# Designing a minibinder against a bacterial four-helix bundle

Arginine poses a mixed chemical problem for a binder: its charged tip seeks carboxylates and hydrogen-bond acceptors, while its stem can lie against nonpolar groups. The site on this target, a bacterial four-helix bundle protein, was a helical surface rich in arginines, interspersed with acidic, amide and hydrophobic side chains.

Target sequence: MLLTLLFCRDYKEWEPLAKNTLGKQIIRSADSIGGNIAEGVGRGTSGDNKRFVRIARGSLYETQDWLRRAYSRHLLTSDQLDTLKPIIDELAPRLNSYLNSIK

Starting 87-residue minibinder: NEEIKEYVEKLKKLMDEIEEVVKGDDFLEEKFEPDKHALEMGLEISKFYKDEEKIIEELKFNIDEAKELLEEAKELKKKREEEKKKQ

Computed backbone of the complex, before any changes:
């Protein structure tokens, strides 16, 4: 949520092609983290919950990769990346801990 | 780092084992595709962490997840084969 808000602030100034490719992918993958966590909580078994958390972990890795690509293409400044990257990287151990807690 | 290299190879081997288990069964391939994708992305992203201790921790976590997924895939495959025999 905070991650998507901060990205949307910076993303609006991008060229239309970058917005429709990398920008959409970053928003999609970042939103999928929370969407898959919510889906897993709504499931009736710990097995199904764990599967959705694993999907959310994949979405986190995807978001990290898309942001790396945006930076290498000069769509993000180092200051923008320094704001976003710690937020994303801190999610990894939190998701891992949550996954371990389900069983 | 030699330890990181060993963990990467172990994770790749487990991912190959999962692929071999699901290969040839469309249901299994589809069911485990998101998990395979997550492990693949985890390998790719590990190249870009600065902190070797964090790289190792994430690789170890993903190795444990891959082992669990491999056993889940084997169990489901066996179950599906047994159901086919009853038909």
């Amino acid at each position: 949520m905070l991650l998507t808000l901060l990205f949307c602030r910076d993303y609006k100034e991008w060229e239309p092609l970058a917005k429709n490719t990398l920008g959409k992918q970053i928003i999609r993958s970042a939103d999928s983290i929370g969407g898959n966590i919510a889906e897993g909580v709504g499931r009736g078994t710990s097995g199904d919950n764990k599967r959705f958390v694993r999907i959310a972990r994949g979405s986190l890795y995807e978001t990290q990769d898309w942001l790396r690509r945006a930076y290498s293409r000069h769509l993000l400044t180092s200051d923008q990346l320094d704001t976003l990257k710690p937020i994303i990287d801190e999610l990894a151990p939190r998701l891992n801990s949550y996954l371990n807690s389900i069983k | 780092n030699e330890e990181i290299k060993e963990y990467v190879e172990k994770l790749k081997k487990l991912m190959d084992e999962i692929e071999e288990v699901v290969k040839g069964d469309d249901f299994l391939e589809e069911k485990f595709e998101p998990d395979k994708h997550a492990l693949e992305m985890g390998l790719e992203i590990s190249k870009f962490y600065k902190d070797e201790e964090k790289i190792i921790e994430e690789l170890k976590f993903n190795i444990d997840e891959a082992k669990e997924l491999l056993e889940e895939a084997k169990e489901l495959k066996k179950k599906r084969e047994e159901e086919k025999k009853k038909q």

All structures and binding outcomes here were computed, and no affinity measurement supports them.

The starting binder met the target with its second and third helices. Helix 2 ran from target R51 and I55 past Y61 and D65 to R68, while helix 3 faced target R54, R57, Y61, N96, L99 and N100. Each variant was made from, and compared with, the best design up to that point, called the reference. Mutations always refer to the binder.

## E9->K

E9->K was expected to leave the stability of the complex about the same. Neither side chain at this helix 1 position made lasting contact with the target, which probably explains why a charge reversal mattered so little. The starting design remained the reference.

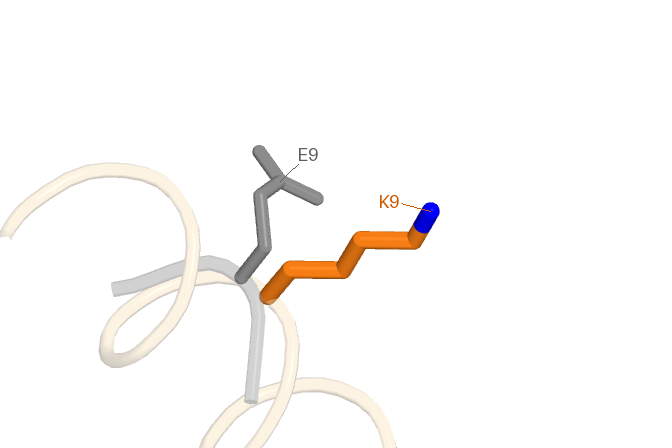
E9->K, with no target residue near enough to draw; close-ups show old side chains in gray, new ones in orange and target residues in blue. Each close-up shows one of several predicted models, with close polar atoms joined by dashes; only those that persist from model to model count as bonds in the text.

## F48->Q

Predicted binding by the F48->Q variant surpassed that of the reference. In helix 2, F48 had rested against target R68. Glutamine preserved that contact and added a hydrogen bond, plausibly because its amide oxygen can accept one from arginine, which a phenyl ring does poorly. This variant became the reference.

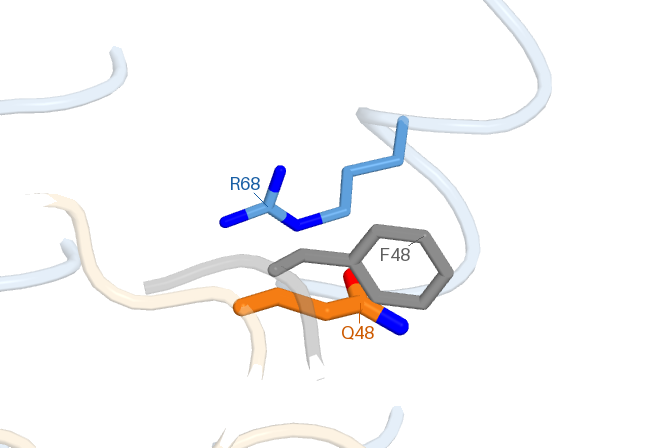
F48->Q beside target R68.

## V21->A, E44->K and I63->V

Together, V21->A, E44->K and I63->V improved modelled binding. Position 21 in helix 1 and position 63 in helix 3 stayed clear of the target before and after. In helix 2, E44 had lacked a regular partner, whereas K44 formed a salt bridge with target D65, despite lying near the positive target R69. Binder Q48 lost its hydrogen bond to R68.

The salt bridge offered a likely explanation, but no mutation was tested separately. All three were carried forward.

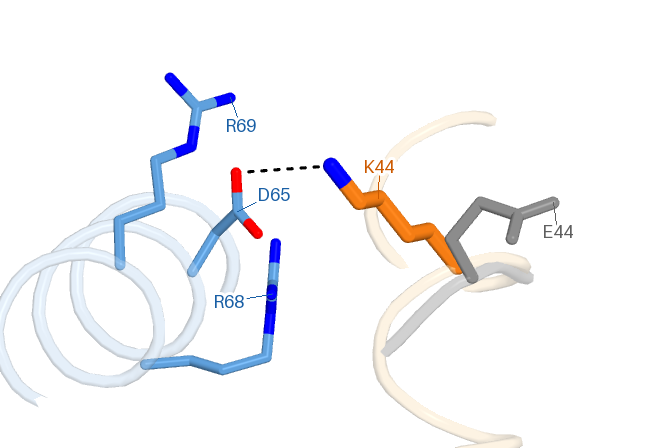
E44->K with target D65, R68 and R69.

## I45->V

With I45->V introduced, predicted affinity held steady. I45 in helix 2 had lain against target Y61, Q64 and D65. The shorter valine retained Y61 and Q64, while binder K44 settled against D65, perhaps making up for the missing carbon. The reference kept I45.

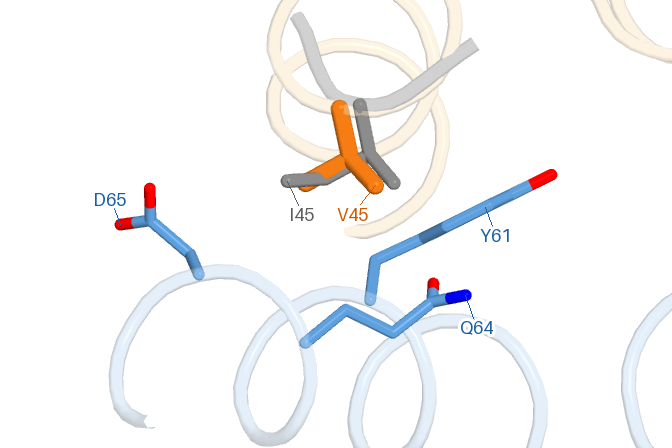
I45->V with target Y61, Q64 and D65.

## F61->M

Swapping in F61->M gave a far weaker predicted binder. F61 in helix 3 had nestled among target R57, N96, L99 and N100, where a broad, rigid ring could plausibly cover more surface than a flexible methionine. The variant could not be placed reliably on the target, so its own contacts were unknown. It was discarded.

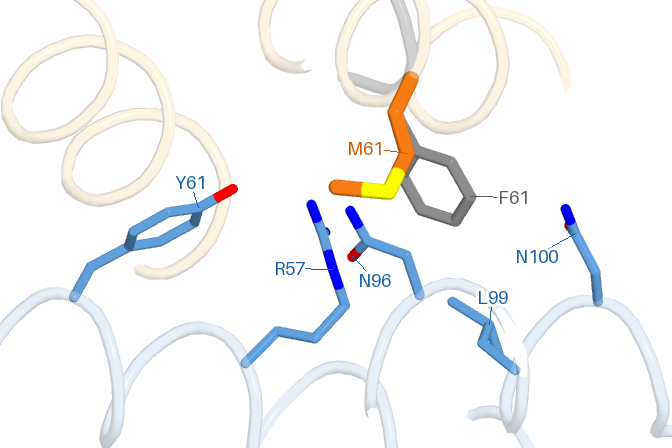
F61->M overlaid on the earlier design's position, with target R57, Y61, N96, L99 and N100.

## E58->N, F61->M and N62->V

The combination of E58->N, F61->M and N62->V was expected to weaken the complex greatly. In the reference, E58 formed a salt bridge with target R57, hydrogen-bonded to target Y61 and N96, and leaned on that tyrosine. Binder N62 hydrogen-bonded to R57 and Y61 as well.

Asparagine at 58 removed the charge, and valine at 62 removed the polar group, but no dependable complex emerged to show the consequences. Because F61->M alone had caused a large loss, the cost of the other two helix 3 mutations remained unknown. None was kept.

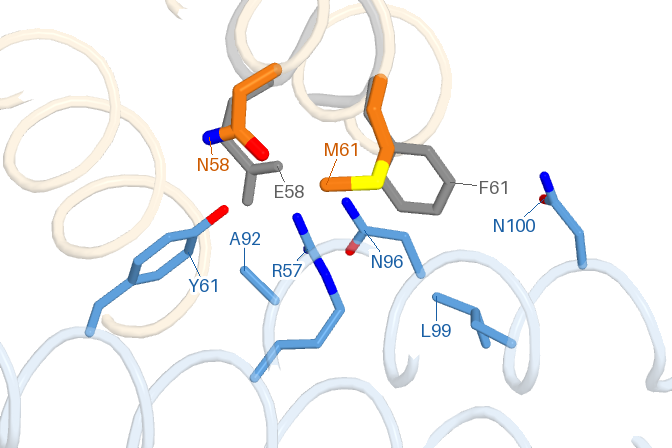
F61->M and E58->N overlaid on the earlier design's position, with target R57, Y61, A92, N96, L99 and N100.

## D35->L

Computed binding by the D35->L variant exceeded that of the reference. D35 in helix 2 had formed a salt bridge with target R51 in the starting design, but by now only grazed target R54. Leucine lay directly against R54. Elsewhere, binder Q48 regained its hydrogen bond to target R68, and binder H37 no longer packed against target E62.

The gain suggested that nonpolar contact with an arginine can be worth more than a poorly engaged negative charge. This variant became the reference.

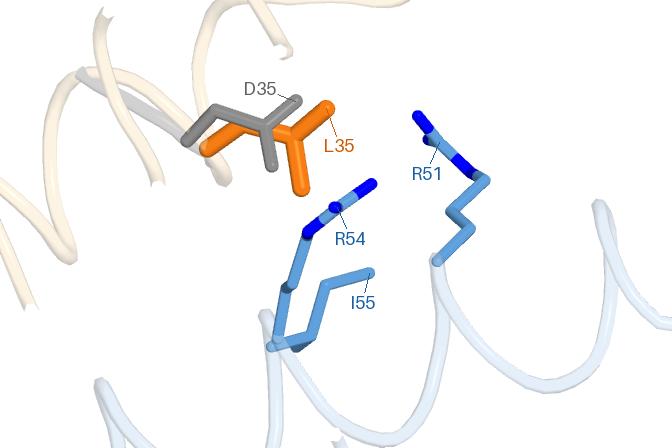
D35->L with target R51, R54 and I55.

## I45->V in the L35 background

Modelled binding was essentially unchanged when I45->V was made in the new reference. Valine again touched target Y61 and Q64 without reaching D65. This time no other contact appeared, suggesting that the extra reach of isoleucine contributed little. I45 stayed.

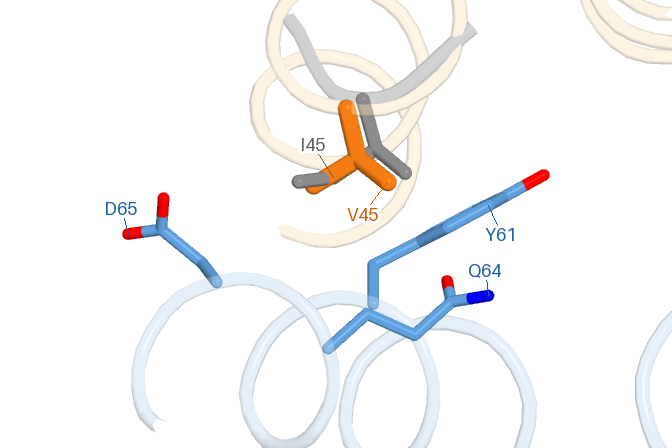
I45->V beside target Y61, Q64 and D65.

## L35->S, H37->N and E65->D

With L35->S, H37->N and E65->D introduced, predicted affinity fell sharply. Serine gave up the leucine's contact with target R54 and merely brushed R51 and I55. Asparagine lost the hydrogen bond from H37 to target E62, and binder K31 lost a backbone hydrogen bond to target R51.

In helix 3, E65 had paired with target R54 and touched L99. The shorter aspartate lay against R54 and formed salt bridges with both R54 and R57, but left L99. Added charge pairing apparently did not offset the losses, although no single mutation could be blamed. The reference was retained.

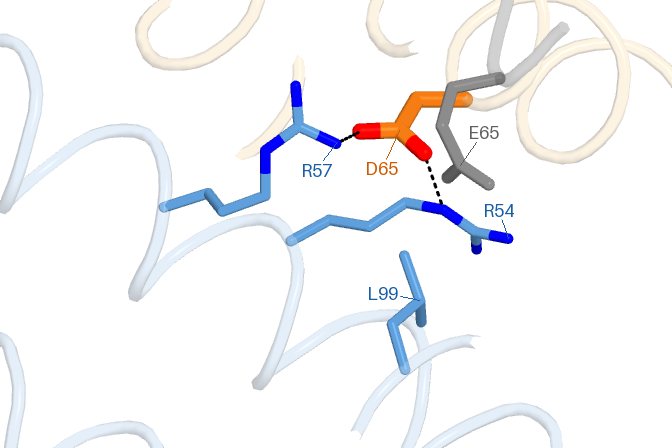
E65->D with target R54, R57 and L99.

## K31->E

Swapping in K31->E left an equally good predicted binder. K31 in helix 2 had hydrogen-bonded through the backbone to target R51 while placing a like charge nearby. Glutamate kept that bond, lay against R51 and formed a salt bridge with it; binder K54 also paired with target D89. These favorable-looking contacts did not explain the flat result, and K31 was retained.

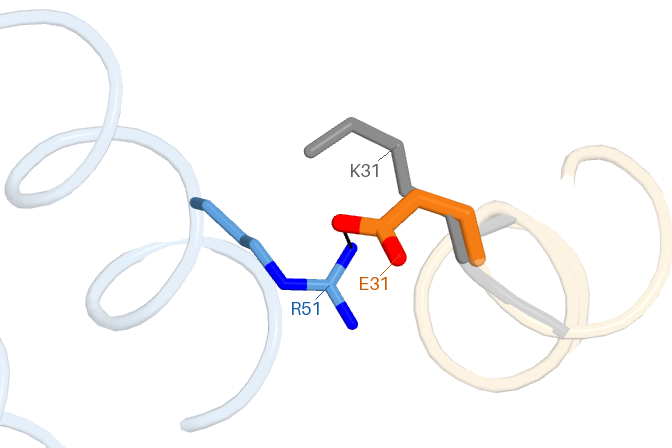
K31->E beside target R51.

## Y49->W

Y49->W was expected to make little difference to the complex. This loop tyrosine had hydrogen-bonded to target Q64 at the start, but now only skimmed target Y61, Q64 and A92. The larger tryptophan rested on A92, a contact perhaps too peripheral to matter. It was not adopted.

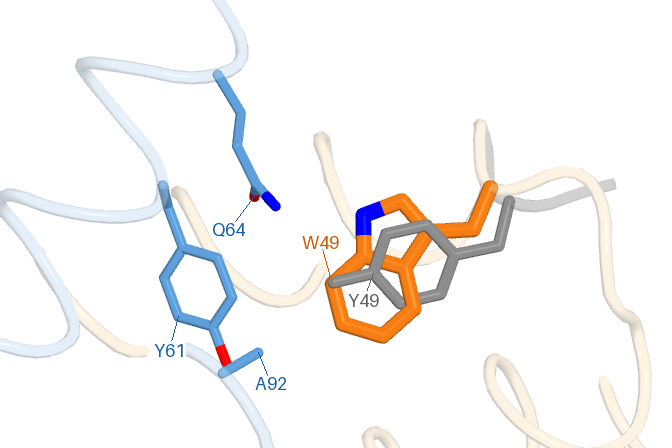
Y49->W with target Y61, Q64 and A92.

## M15->I

Predicted binding by the M15->I variant resembled that of the reference. Neither hydrophobic residue at this helix 1 position engaged the target, so the interface had little apparent reason to respond. M15 was kept.

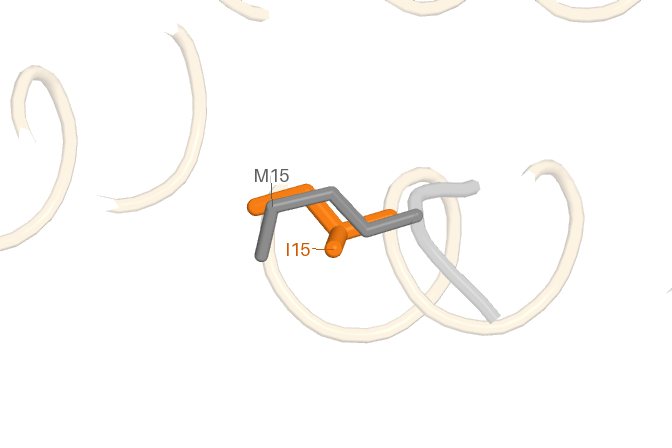
M15->I, with no target residue close enough to appear.

## K31->E, I45->V and Y49->W

Combining K31->E, I45->V and Y49->W left modelled binding level with the reference. E31 again added a salt bridge to the backbone hydrogen bond with target R51. V45 now reached target Y61, Q64 and D65, as isoleucine had, and W49 lay on Q64. These individually neutral mutations revealed no joint benefit and were set aside.

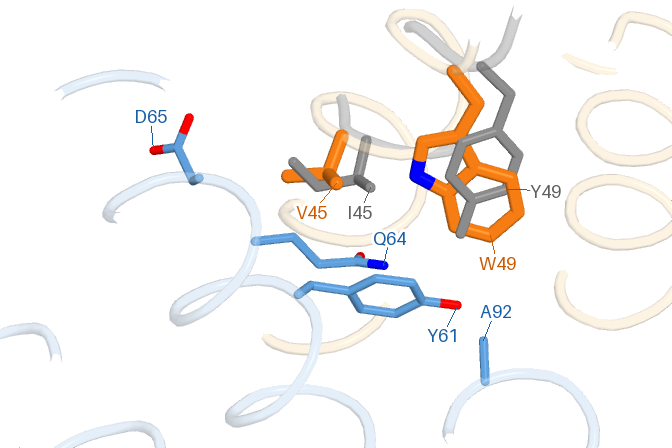
I45->V and Y49->W with target Y61, Q64, D65 and A92.

## H37->Y, N62->V and L69->W

With H37->Y, N62->V and L69->W introduced, computed affinity dropped steeply. In the reference, H37 hydrogen-bonded to target E62, N62 hydrogen-bonded to target R57 and Y61, and L69 in helix 3 rested on target R54. Valine could not supply those side-chain hydrogen bonds, and the larger rings may have crowded the interface. With no trustworthy model of the complex, these explanations stayed tentative. The variant was discarded.

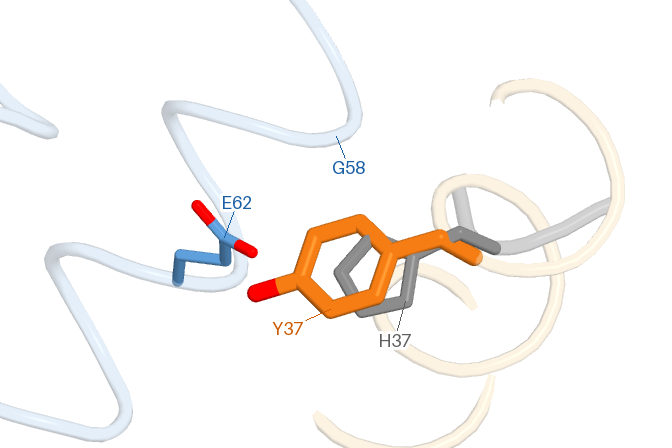
H37->Y overlaid on the earlier design's position, with target G58 and E62.

## M15->I, Y49->W and I55->R

Swapping in M15->I, Y49->W and I55->R gave a binder predicted to match the reference. W49 leaned on target Q64, where tyrosine had made only glancing contact. Binder positions 15 and 55, the latter in helix 3, had no persistent target partner before or after, so the added positive charge apparently went unfelt. The reference stood.

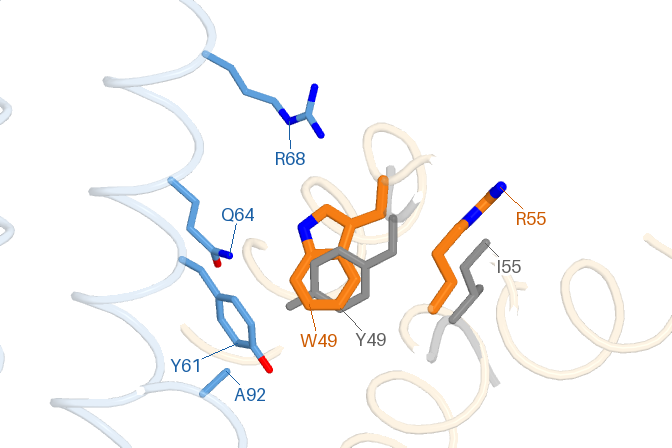
Y49->W and I55->R with target Y61, Q64, R68 and A92.

## I56->V

I56->V was expected to leave the complex about as stable as before. This small trim in helix 3 involved no sustained target contact by either residue, consistent with the outcome. I56 remained.

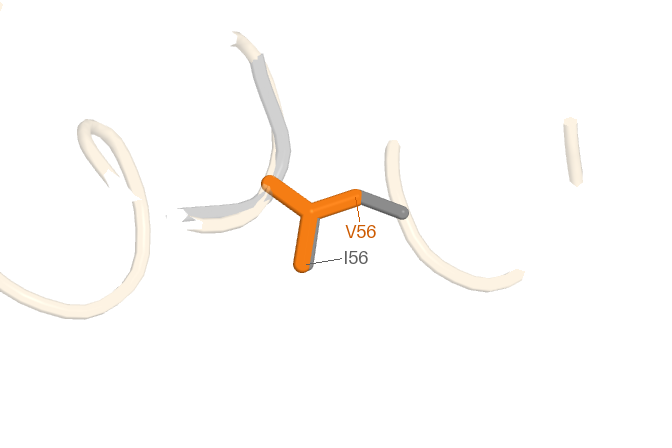
I56->V, with no target residue within drawing range.

## F61->M in the L35 background

Predicted binding by this F61->M variant trailed far behind that of the reference. This time the contacts could be read: methionine still touched target R57 and N96 but, unlike phenylalanine, missed L99 and N100.

The disturbance also spread. Binder K31 lost its backbone hydrogen bond to target R51, while binder H37 and M41 lost their hold on target E62. New packing of K31 and L35 on R51, and of E65 on R54, did not compensate. The ring therefore seemed to help seat the whole binder, and F61 was kept.

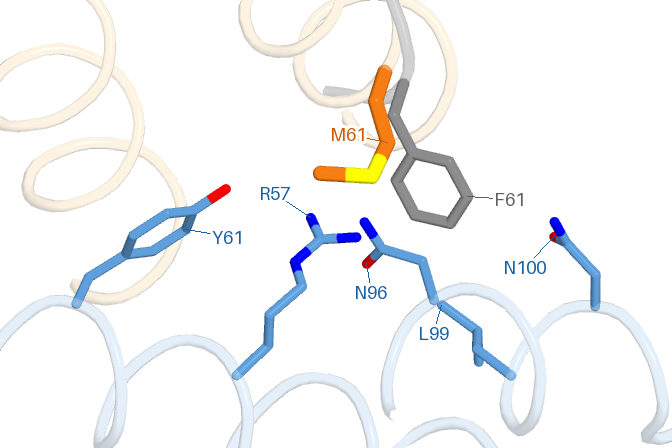
F61->M with target R57, Y61, N96, L99 and N100.

## A38->D, N62->T and E65->D

A38->D, N62->T and E65->D together made modelled binding much worse, and the binder's placement was uncertain. A38 in helix 2 had sat lightly against target R54, G58 and Y61, where aspartate may have been too large or too buried. The shorter T62 and D65 may have strained the links from N62 to target R57 and Y61, and from E65 to target R54 and L99. The effects could not be separated, and none of the mutations was retained.

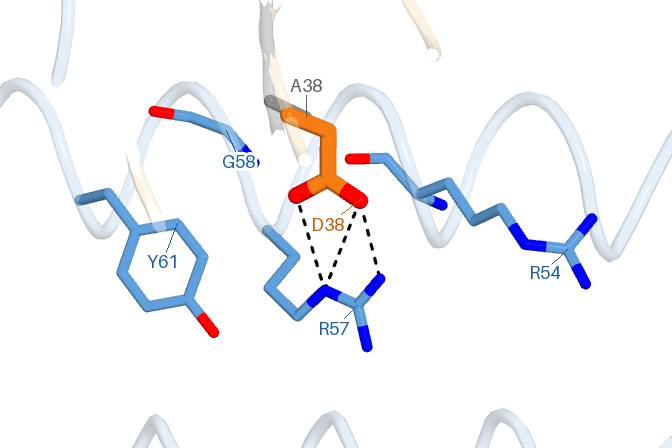
A38->D overlaid with target R54, R57, G58 and Y61.

## K77->R

With K77->R introduced, predicted affinity stayed about the same. The exchange preserved a positive charge at a helix 3 position where neither residue had a consistent target partner. The reference was unchanged.

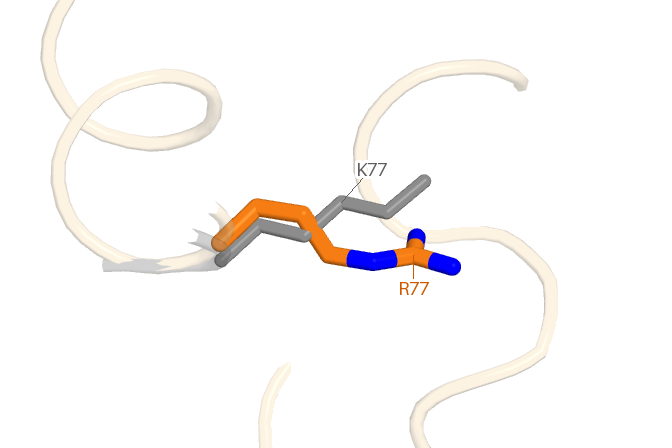
K77->R, with no target residue near enough to show.

## The resulting design and what the target favored

The best design was the D35->L variant, which also carried V21->A, E44->K, F48->Q and I63->V. It was predicted to bind far better than the starting design, with a confidently modelled interface.

Final sequence: NEEIKEYVEKLKKLMDEIEEAVKGDDFLEEKFEPLKHALEMGLKISKQYKDEEKIIEELKFNVDEAKELLEEAKELKKKREEEKKKQ

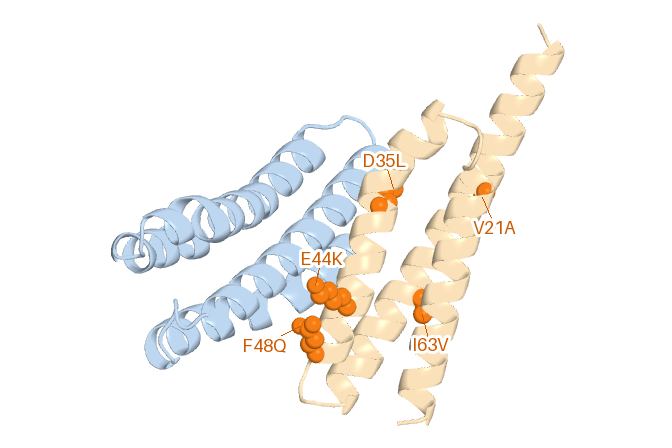
The final complex, with the target in pale blue, the binder in pale orange and side chains that differ from the start as orange spheres.

On binder helix 3, the predictions favored an aromatic ring at 61, spanning target R57, N96, L99 and N100. Around it, E58 and N62 supplied polar contacts to target R57 and Y61, while E65, E68 and L69 met target R54 with both charge and nonpolar surface. These supporting residues were never changed alone, so their individual importance was less certain.

On helix 2, the predictions favored leucine at 35 against target R54 and glutamine at 48 against target R68. Lysine at 44, paired with target D65, belonged to a beneficial set. Binder P34 covered target I55, H37 hydrogen-bonded to target E62, and the hydrophobic M41 and I45 lay across target Y61 and D65, with valine serving equally well at 45.

The clearest thing to avoid was methionine at 61. Combinations that replaced N62 or shortened E65 were also strongly disfavored, including those that enlarged positions 37, 38 or 69. An added salt bridge at 31, a larger ring at 49 and single mutations away from the interface brought no predicted gain. Overall, the predictions favored side chains that fit closely against the target's arginines over simply adding negative charge.